# Shaping a minibinder against a bacterial MPN domain protein

A loop phenylalanine stands out at this site on a bacterial MPN domain-containing protein, beside helices that mix hydrophobic and basic side chains. The binder is a 65-residue miniprotein with two helices.

Target sequence: MEAALEIGRRFRDVEVRPDQPKIASAKDVADMLMPQMRDLKTEVFKVVYLNSNNRIIDVGNAATGTVNQAMPIVREIIHTALQKFAAAIICVHNHPSANIAPSPEDKKFTGELSAAGKLMGIKVLDHIIIGDNNYFSFTDEGLMV

Starting binder: PYFDEDGRYIDPDETPAERRRRERLYETALEFFDKAFGPNGELDLEDQEELSEELARAREAILRE

Predicted starting complex, target first:
């Protein structure tokens, strides 16, 4: 990130913290995570935790239950976001097949996570599926509920 | 990014009063968390709107302090 870019934005932002990445788009998240996720042989779910200024405060692996399920547990994601005082989250996972189309299970999980987030005051900004040099964004495709 | 011993985010630009208010807002949400999810971790959709309104009122009261 260029120092000139940070200086040019200071007039419009109440607070700009140059040592914390700010997320403006699905591409920002994909650029950050695709190098570490595109070659994985299994599905891995990550959650990006954001403050109220859309700056990343942490990235963590989502927990899964004891049942052999592909989807993380919504309750655990929301609980972790509350403990970290996140204002917003973005869920990210890879498809080892490189097919970035969301499955029915991906869509169901996204809806449940979004509903829980709305209830608890945590914005679920997006769900991103990482393929091989490409990605699917629920927000970009108009599918976030 | 900084976290305290409980895993809570520390914003280096917050005053102590702003941090305490943020902590109370999230502690209030945690109290409602147990009401929103049953013991199986499933969201109870029938009570969702009423719980959301109750949480919003509790959070608004904290913000007015």
């Amino acid at each position: 990130m260029e120092a000139a870019l940070e200086i040019g934005r200071r007039f419009r932002d109440v607070e700009v913290r140059p040592d914390q990445p700010k997320i403006a788009s699905a591409k920002d998240v994909a650029d950050m995570l695709m190098p570490q996720m595109r070659d994985l042989k299994t599905e891995v779910f990550k959650v990006v935790y954001l403050n109220s200024n859309n700056r990343i405060i942490d990235v963590g692996n989502a927990a899964t239950g004891t049942v052999n399920q592909a989807m993380p547990i919504v309750r655990e994601i929301i609980h972790t976001a509350l403990q970290k005082f996140a204002a917003a989250i973005i869920c990210v996972h890879n498809h080892p097949s490189a097919n970035i189309a969301p499955s029915p299970e991906d869509k169901k999980f996204t809806g449940e996570l979004s509903a829980a987030g709305k209830l608890m005051g945590i914005k679920v900004l997006d769900h991103i599926i990482i393929g091989d040099n490409n990605y699917f964004s629920f927000t970009d495709e108009g599918l976030m509920v | 990014p900084y976290f305290d011993e409980d895993g809570r985010y520390i914003d280096p630009d917050e005053t102590p009063a702003e941090r305490r208010r943020r902590e109370r807002l999230y502690e209030t949400a945690l109290e409602f968390f147990d009401k929103a999810f049953g013991p199986n971790g499933e969201l109870d959709l029938e009570d969702q709107e009423e719980l959301s309104e109750e949480l919003a009122r509790a959070r608004e009261a904290i913000l007015r302090e």

Every structure and every change in binding here comes from computation, not measurement. Each variant is built on the best design so far, called the template, and all edits are to the binder.

## The binder's loops and helices

Problem: Y9L and F37L replace two aromatic loop residues in the starting design, which has no reliable placement on the target. Are they estimated to strengthen, weaken or preserve binding?

Solution: They weaken it, by this estimate, and the template stays. The variant also lacks a clear placement, so no contacts explain the loss.

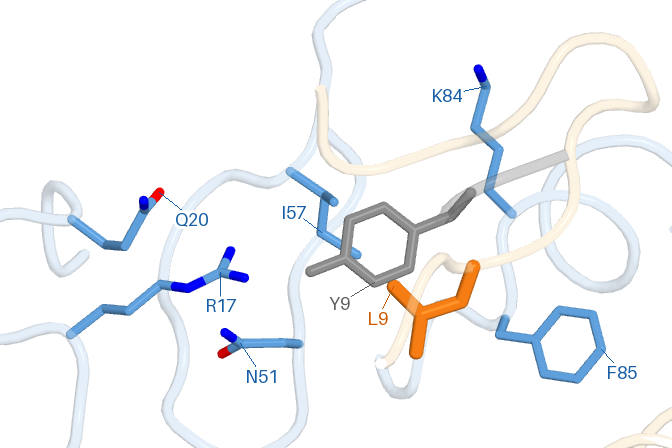
Y9L is shown with the old side chain in gray, the new one in orange, and target residues, including I57, K84 and F85, in blue. The close-ups each come from a single predicted structure, whose polar contacts are dashed; the text counts only contacts that most of the models share.

Problem: A17Q puts a longer, polar side chain in helix 1, where alanine has no established partner. Is predicted binding enhanced?

Solution: No, it is essentially unaltered. Docking remains uncertain, and the edit is dropped.

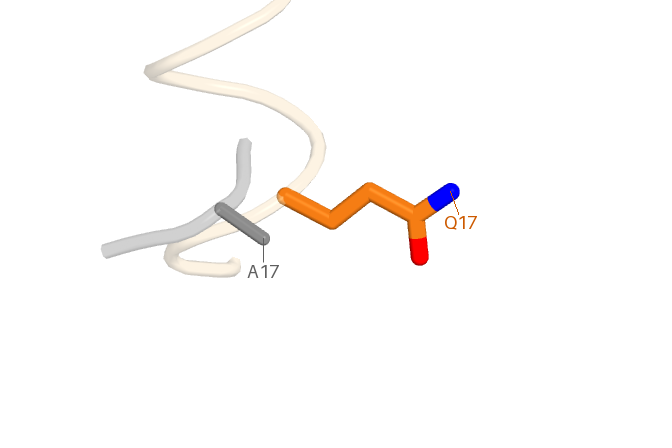
A17Q is shown with no target residue near enough to draw.

Problem: Y26F removes a hydroxyl in helix 1, and F37I trades a loop ring for a branched chain. Neither old residue has dependable contacts. Is the pair tolerated without loss of predicted affinity?

Solution: No, computed affinity falls, and both edits are discarded. With the complex still unsettled, the cause is unclear.

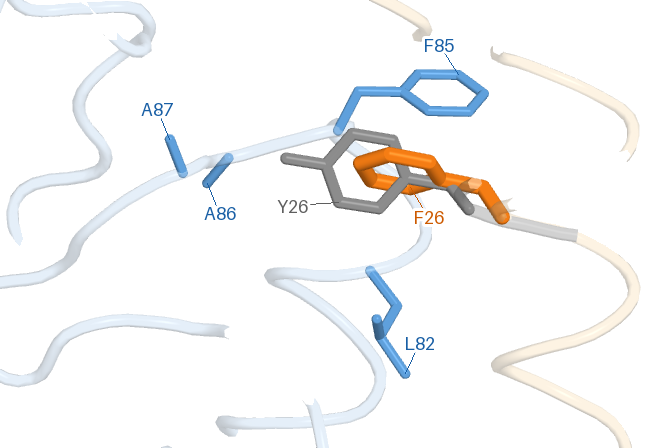
Y26F is shown with target L82, F85, A86 and A87.

Problem: In helix 2, whose contacts are undefined, L51Q adds polarity and S52A removes a hydroxyl. Do they compromise modelled binding relative to the template?

Solution: No, the variant roughly matches it. It finds no convincing position either, and the template is unchanged.

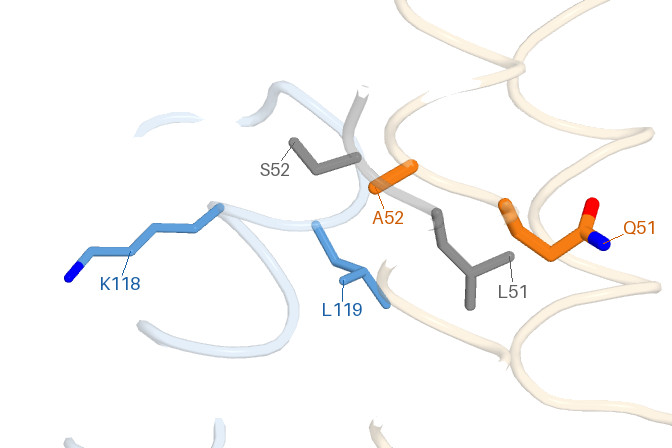
L51Q and S52A are shown with target K118 and L119.

Problem: A29E adds an acid to helix 1, and L43I moves the branch point of a loop side chain. Neither old residue has an assignable partner. What is the estimated effect on binding?

Solution: Binding strengthens, by this estimate, and the variant becomes the template. The binder now docks in a defined way, with its E29 against target L82 and its I43 making no lasting contact. Glutamate's methylene groups may reach a leucine that alanine cannot, but the two edits share the credit.

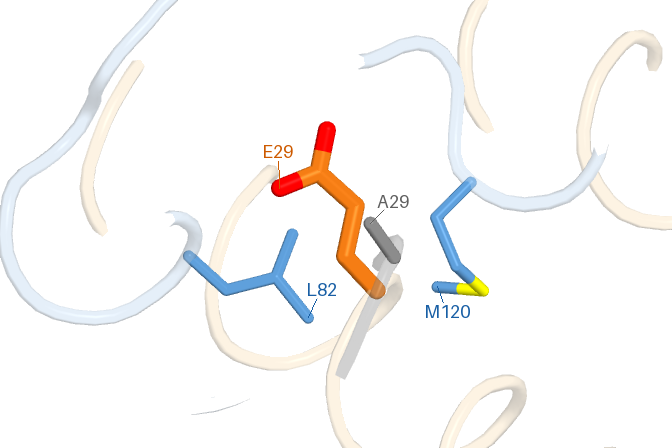
A29E is shown with target L82 and M120.

## Around target F85 and M120

Problem: R8N shortens a loop residue resting on target F85, and L55Q makes a helix 2 residue polar where it meets target M120. Is binding predicted to be enhanced?

Solution: No, diminished, so the template stands. The variant loses its defined placement. Both amides plausibly cover these hydrophobic partners poorly, though their effects cannot be separated.

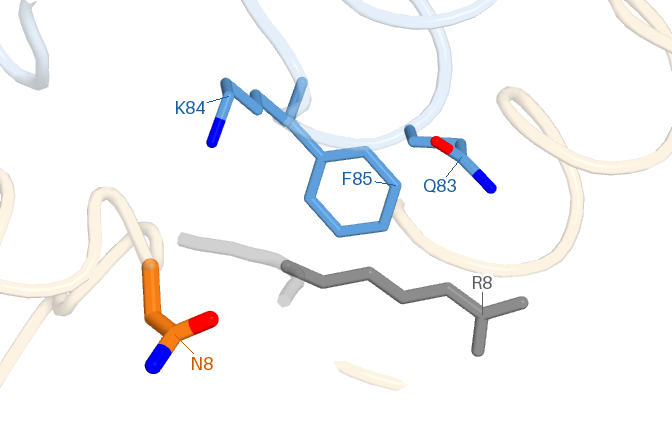
R8N is shown with target Q83, K84 and F85, with the variant overlaid on the earlier pose.

Problem: L45R puts a charge in place of a loop leucine that has no consistent contact with the target. Is it tolerated without loss of computed affinity?

Solution: Yes, and predicted affinity even improves, so the edit joins the template. Binder R45 has no regular partner either, but the binder shifts. Its P1, F3 and R8 now meet target I57, K84 and Q83, respectively. Its R8 and Y26 leave target F85, and its Y9 leaves target I57. The benefit seems indirect, perhaps because arginine suits a position facing water.

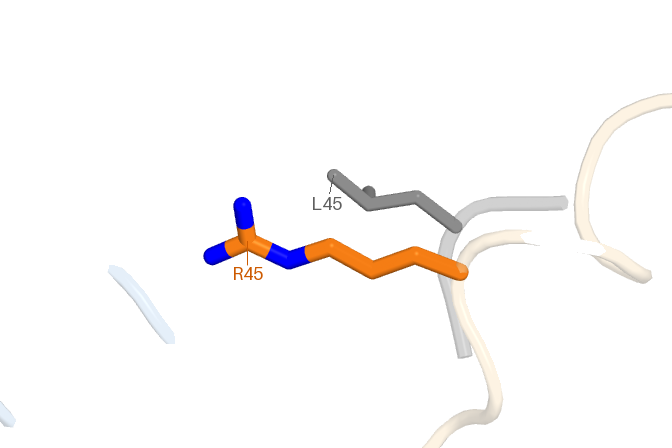
L45R is shown with the old binder overlaid on the new pose and no target residue in drawing range.

Problem: A56W enlarges a helix 2 residue with no stable partner. R59V replaces an arginine that hydrogen-bonds to the backbone of target M120 but lies near the like charge of target R10. Do they compromise predicted binding?

Solution: Yes, severely, and neither is kept. The docking becomes uncertain. Valine removes the possible repulsion, but its side chain cannot donate the hydrogen bond, and tryptophan may crowd the interface. Either could be responsible.

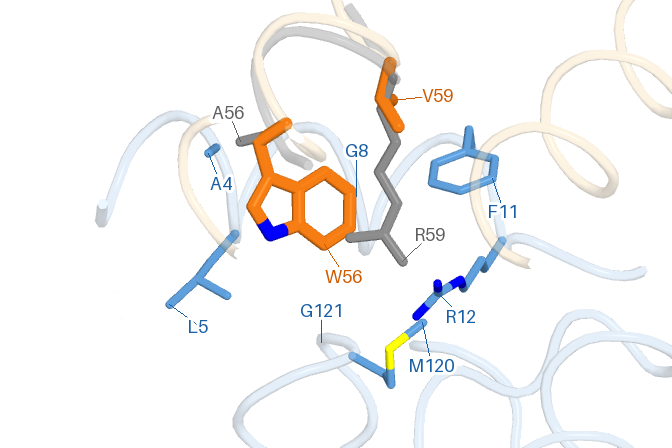
A56W and R59V are shown with target residues including F11, R12, M120 and G121.

Problem: R22E reverses the charge of a helix 1 residue lying against target F85. L51V shortens a helix 2 residue that grazes target L119. Is binding expected to strengthen, weaken or hold?

Solution: It weakens sharply, by this estimate, and the template stays. No reliable placement survives. Arginine can stack favorably on an aromatic face, whereas a carboxylate generally cannot, although the valine may also contribute by being less suited to a helix.

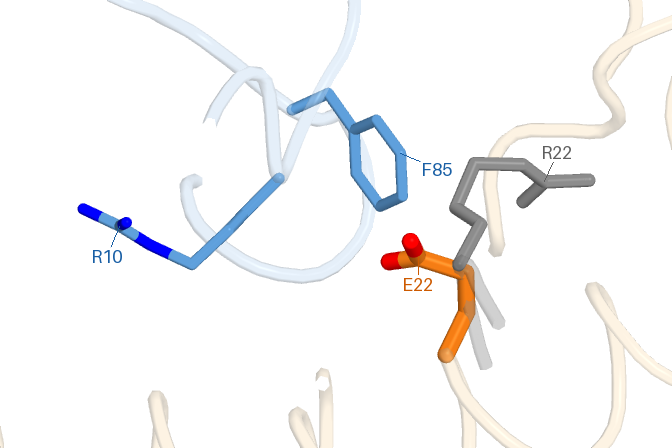
R22E is shown with target R10 and F85.

## The target's arginines and the helix bearing L82

Problem: D13T removes a loop charge with no persistent partner, and L63M changes a helix 2 residue that leans on target R10. Is modelled binding enhanced?

Solution: No, it is diminished, and the edits are dropped. Binder M63 still meets target R10, and binder T13 brushes target R12. The pose shifts and binder P1 loses target I57, which may account for some of the decline.

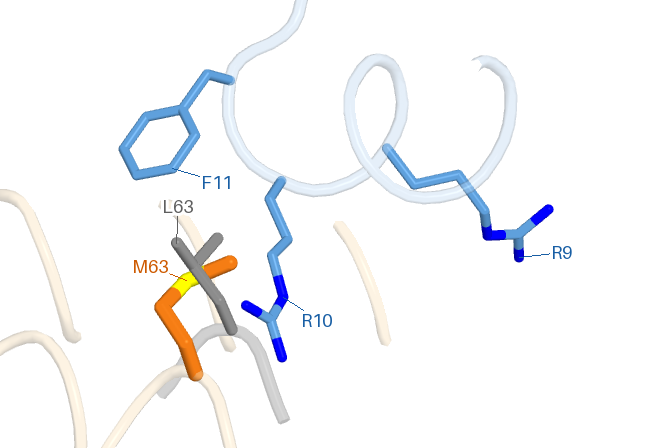
L63M is shown with target R9, R10 and F11.

Problem: E18Q and D34H replace helix 1 acids that only skim target R12 and R75, respectively. Are they tolerated without loss of predicted affinity?

Solution: Yes, with computed affinity about unchanged, so the template is retained. Neither new residue holds a contact. Binder E29 takes over from binder D11 in a salt bridge to target R12, and binder S52 reaches target L119. Meanwhile, binder R8 leaves target Q83, and binder R59 nears the like charge of target R12. These changes may cancel out.

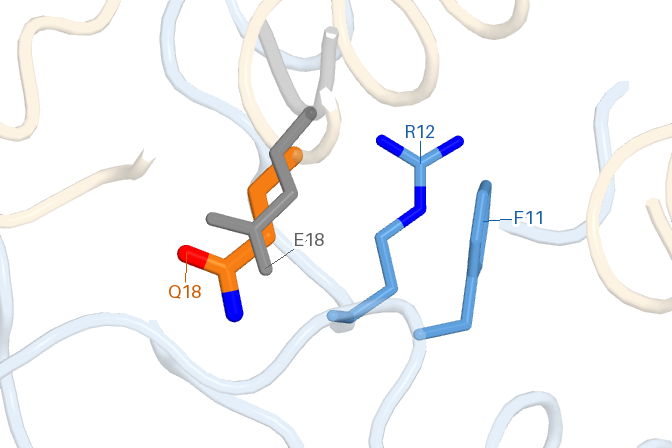
E18Q is shown with target F11 and R12.

Problem: In helix 1, F33L replaces a ring nestled among target R75, I78, H79 and M120, while K35L replaces a lysine with no regular partner. Do they compromise predicted binding?

Solution: No, they are a large improvement and enter the template. Binder L33 keeps the same neighbors, and its L35 stays unengaged. The binder shifts, bringing its L51 and S52 against target L119, with the serine also hydrogen-bonding to that residue's backbone. The salt bridge from binder D11 to target R12 is lost. A smaller side chain at position 33 may let both helices seat better, but neither edit is tested alone.

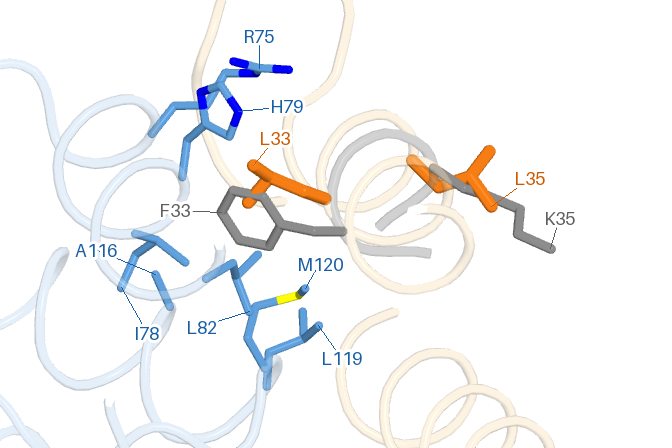
F33L and K35L are shown with target residues including R75, I78, H79, L119 and M120.

Problem: R21A trims a helix 1 arginine that has no sustained contact, and E29K reverses the charge beside target L82. What is the best estimate of their effect on binding?

Solution: Binding weakens greatly, by this estimate, and both are rejected. The binder no longer docks convincingly. Lysine may be unwelcome near so basic a site, or binder R21 may help support the fold.

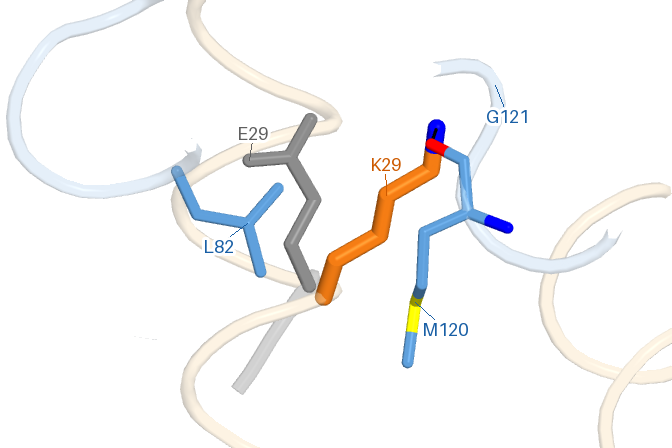
E29K is shown with target L82, M120 and G121.

## The binder's loops and the target surface beside them

Problem: Y9L replaces a loop tyrosine that touches target V14, K84 and F85 and forms a backbone-to-backbone hydrogen bond with target Q83. I43V shortens a loop residue resting on target A116. Is predicted binding enhanced?

Solution: No, it is greatly diminished, and the template holds. Binder L9 retains only target F85, binder V43 disengages, and binder L63 loses target F11. The smaller side chains probably anchor their loops less well, though the blame cannot be divided.

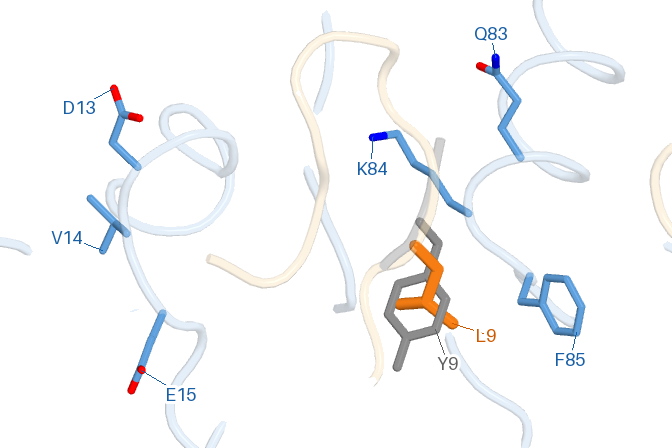
Y9L is shown with target residues including V14, Q83, K84 and F85.

Problem: F3Y adds a hydroxyl to a loop ring lying against target D58 and K84. Is it tolerated without loss of modelled affinity?

Solution: No, predicted affinity drops, so phenylalanine stays. Binder Y3 meets target I57 and K84 and hydrogen-bonds to the latter's backbone. However, binder P1 loses target I57, and binder Y9 loses target V14 and K84. The new bond apparently fails to repay the disturbed packing.

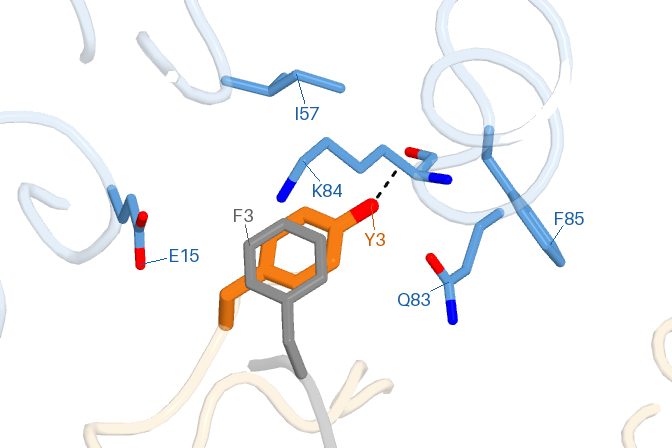
F3Y is shown with target residues including I57 and K84, with the old binder overlaid on the new pose.

Problem: R8F puts a ring where a loop arginine touches target Q83. L30K puts a charge where a helix 1 leucine touches target H79. Do they compromise computed binding?

Solution: No, the prediction improves, and both are carried forward. Each new residue keeps its predecessor's partner, and binder D11 regains its salt bridge with target R12. Binder K30 sits near the like charge of target R75, so the gain may come despite that repulsion. Removing a positive charge from the loop could help, but its role is not isolated.

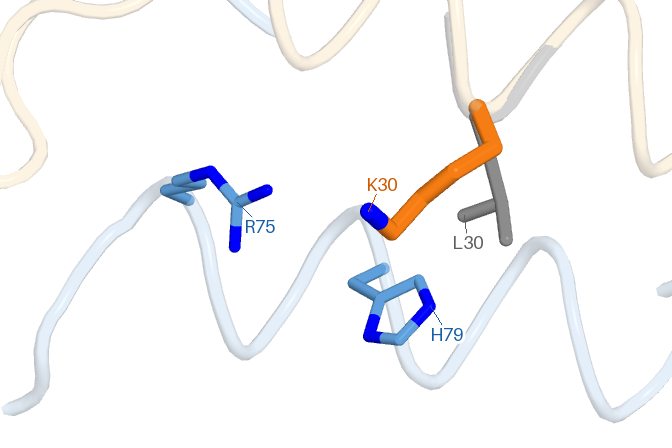
L30K is shown with target R75 and H79.

Problem: I43L restores the starting leucine where the loop isoleucine lies against target A115 and A116. Is this estimated to strengthen, weaken or preserve binding?

Solution: It weakens binding, by this estimate, and isoleucine stays. Binder L43 holds no contact, binder L51 leaves target L119, and binder F37 leaves target V74 while gaining a backbone hydrogen bond to target R75. Binder K30 is no longer close to that arginine. Since the two side chains are isomers, shape probably matters here, with isoleucine's branch near the backbone helping to seat the loop.

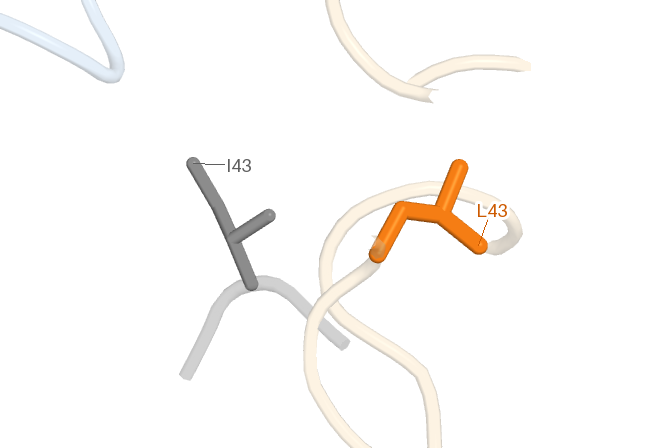
I43L is shown with the old binder overlaid on the new pose and no target residue close enough to draw.

## The whole interface

The best design carries R8F, A29E, L30K, F33L, K35L, L43I and L45R. It is predicted to bind far better than the start, with a confidently modelled interface.

Final binder: PYFDEDGFYIDPDETPAERRRRERLYETEKEFLDLAFGPNGEIDREDQEELSEELARAREAILRE

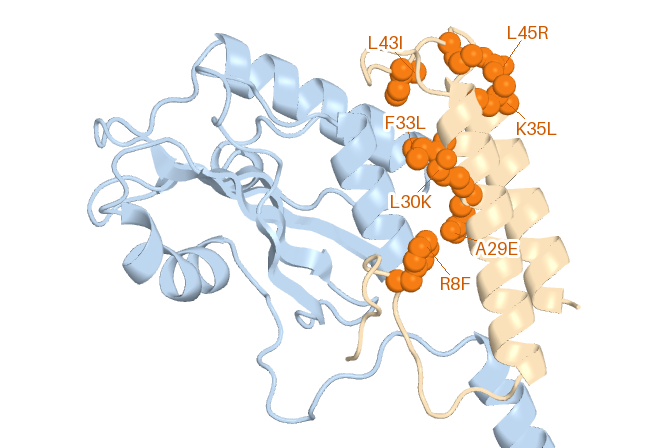
The final complex is shown with the target in pale blue, the binder in pale orange, and side chains that differ from the start as orange spheres.

At the center, the predictions favor hydrophobic side chains of the appropriate shape. Binder L33 sits among target R75, I78, H79 and M120, and binder F37 covers target V74, R75 and A116. Binder position 43 favors isoleucine against target A115 and A116, a preference supported by a single edit. Along helix 2, binder L51 and L55 cover target L119 and M120, while binder S52 and R59 supply hydrogen bonds to the backbone of that stretch.

Around target F85, the models favor the binder's aromatic Y9, long basic R22 and aliphatic L25, with its F3 on target K84 and its E29 on target L82. The binder's acidic D11 and D34 pair with target R12 and R75, respectively. Away from direct contact, arginine is favored over leucine at binder position 45.

The predictions argue most directly against tyrosine at binder position 3 and leucine at 43. Paired edits suggest, less firmly, avoiding smaller side chains at binder positions 9 and 43, charge reversals at 22 and 29, a polar residue at 55, and loss of the hydrogen-bond donor at 59.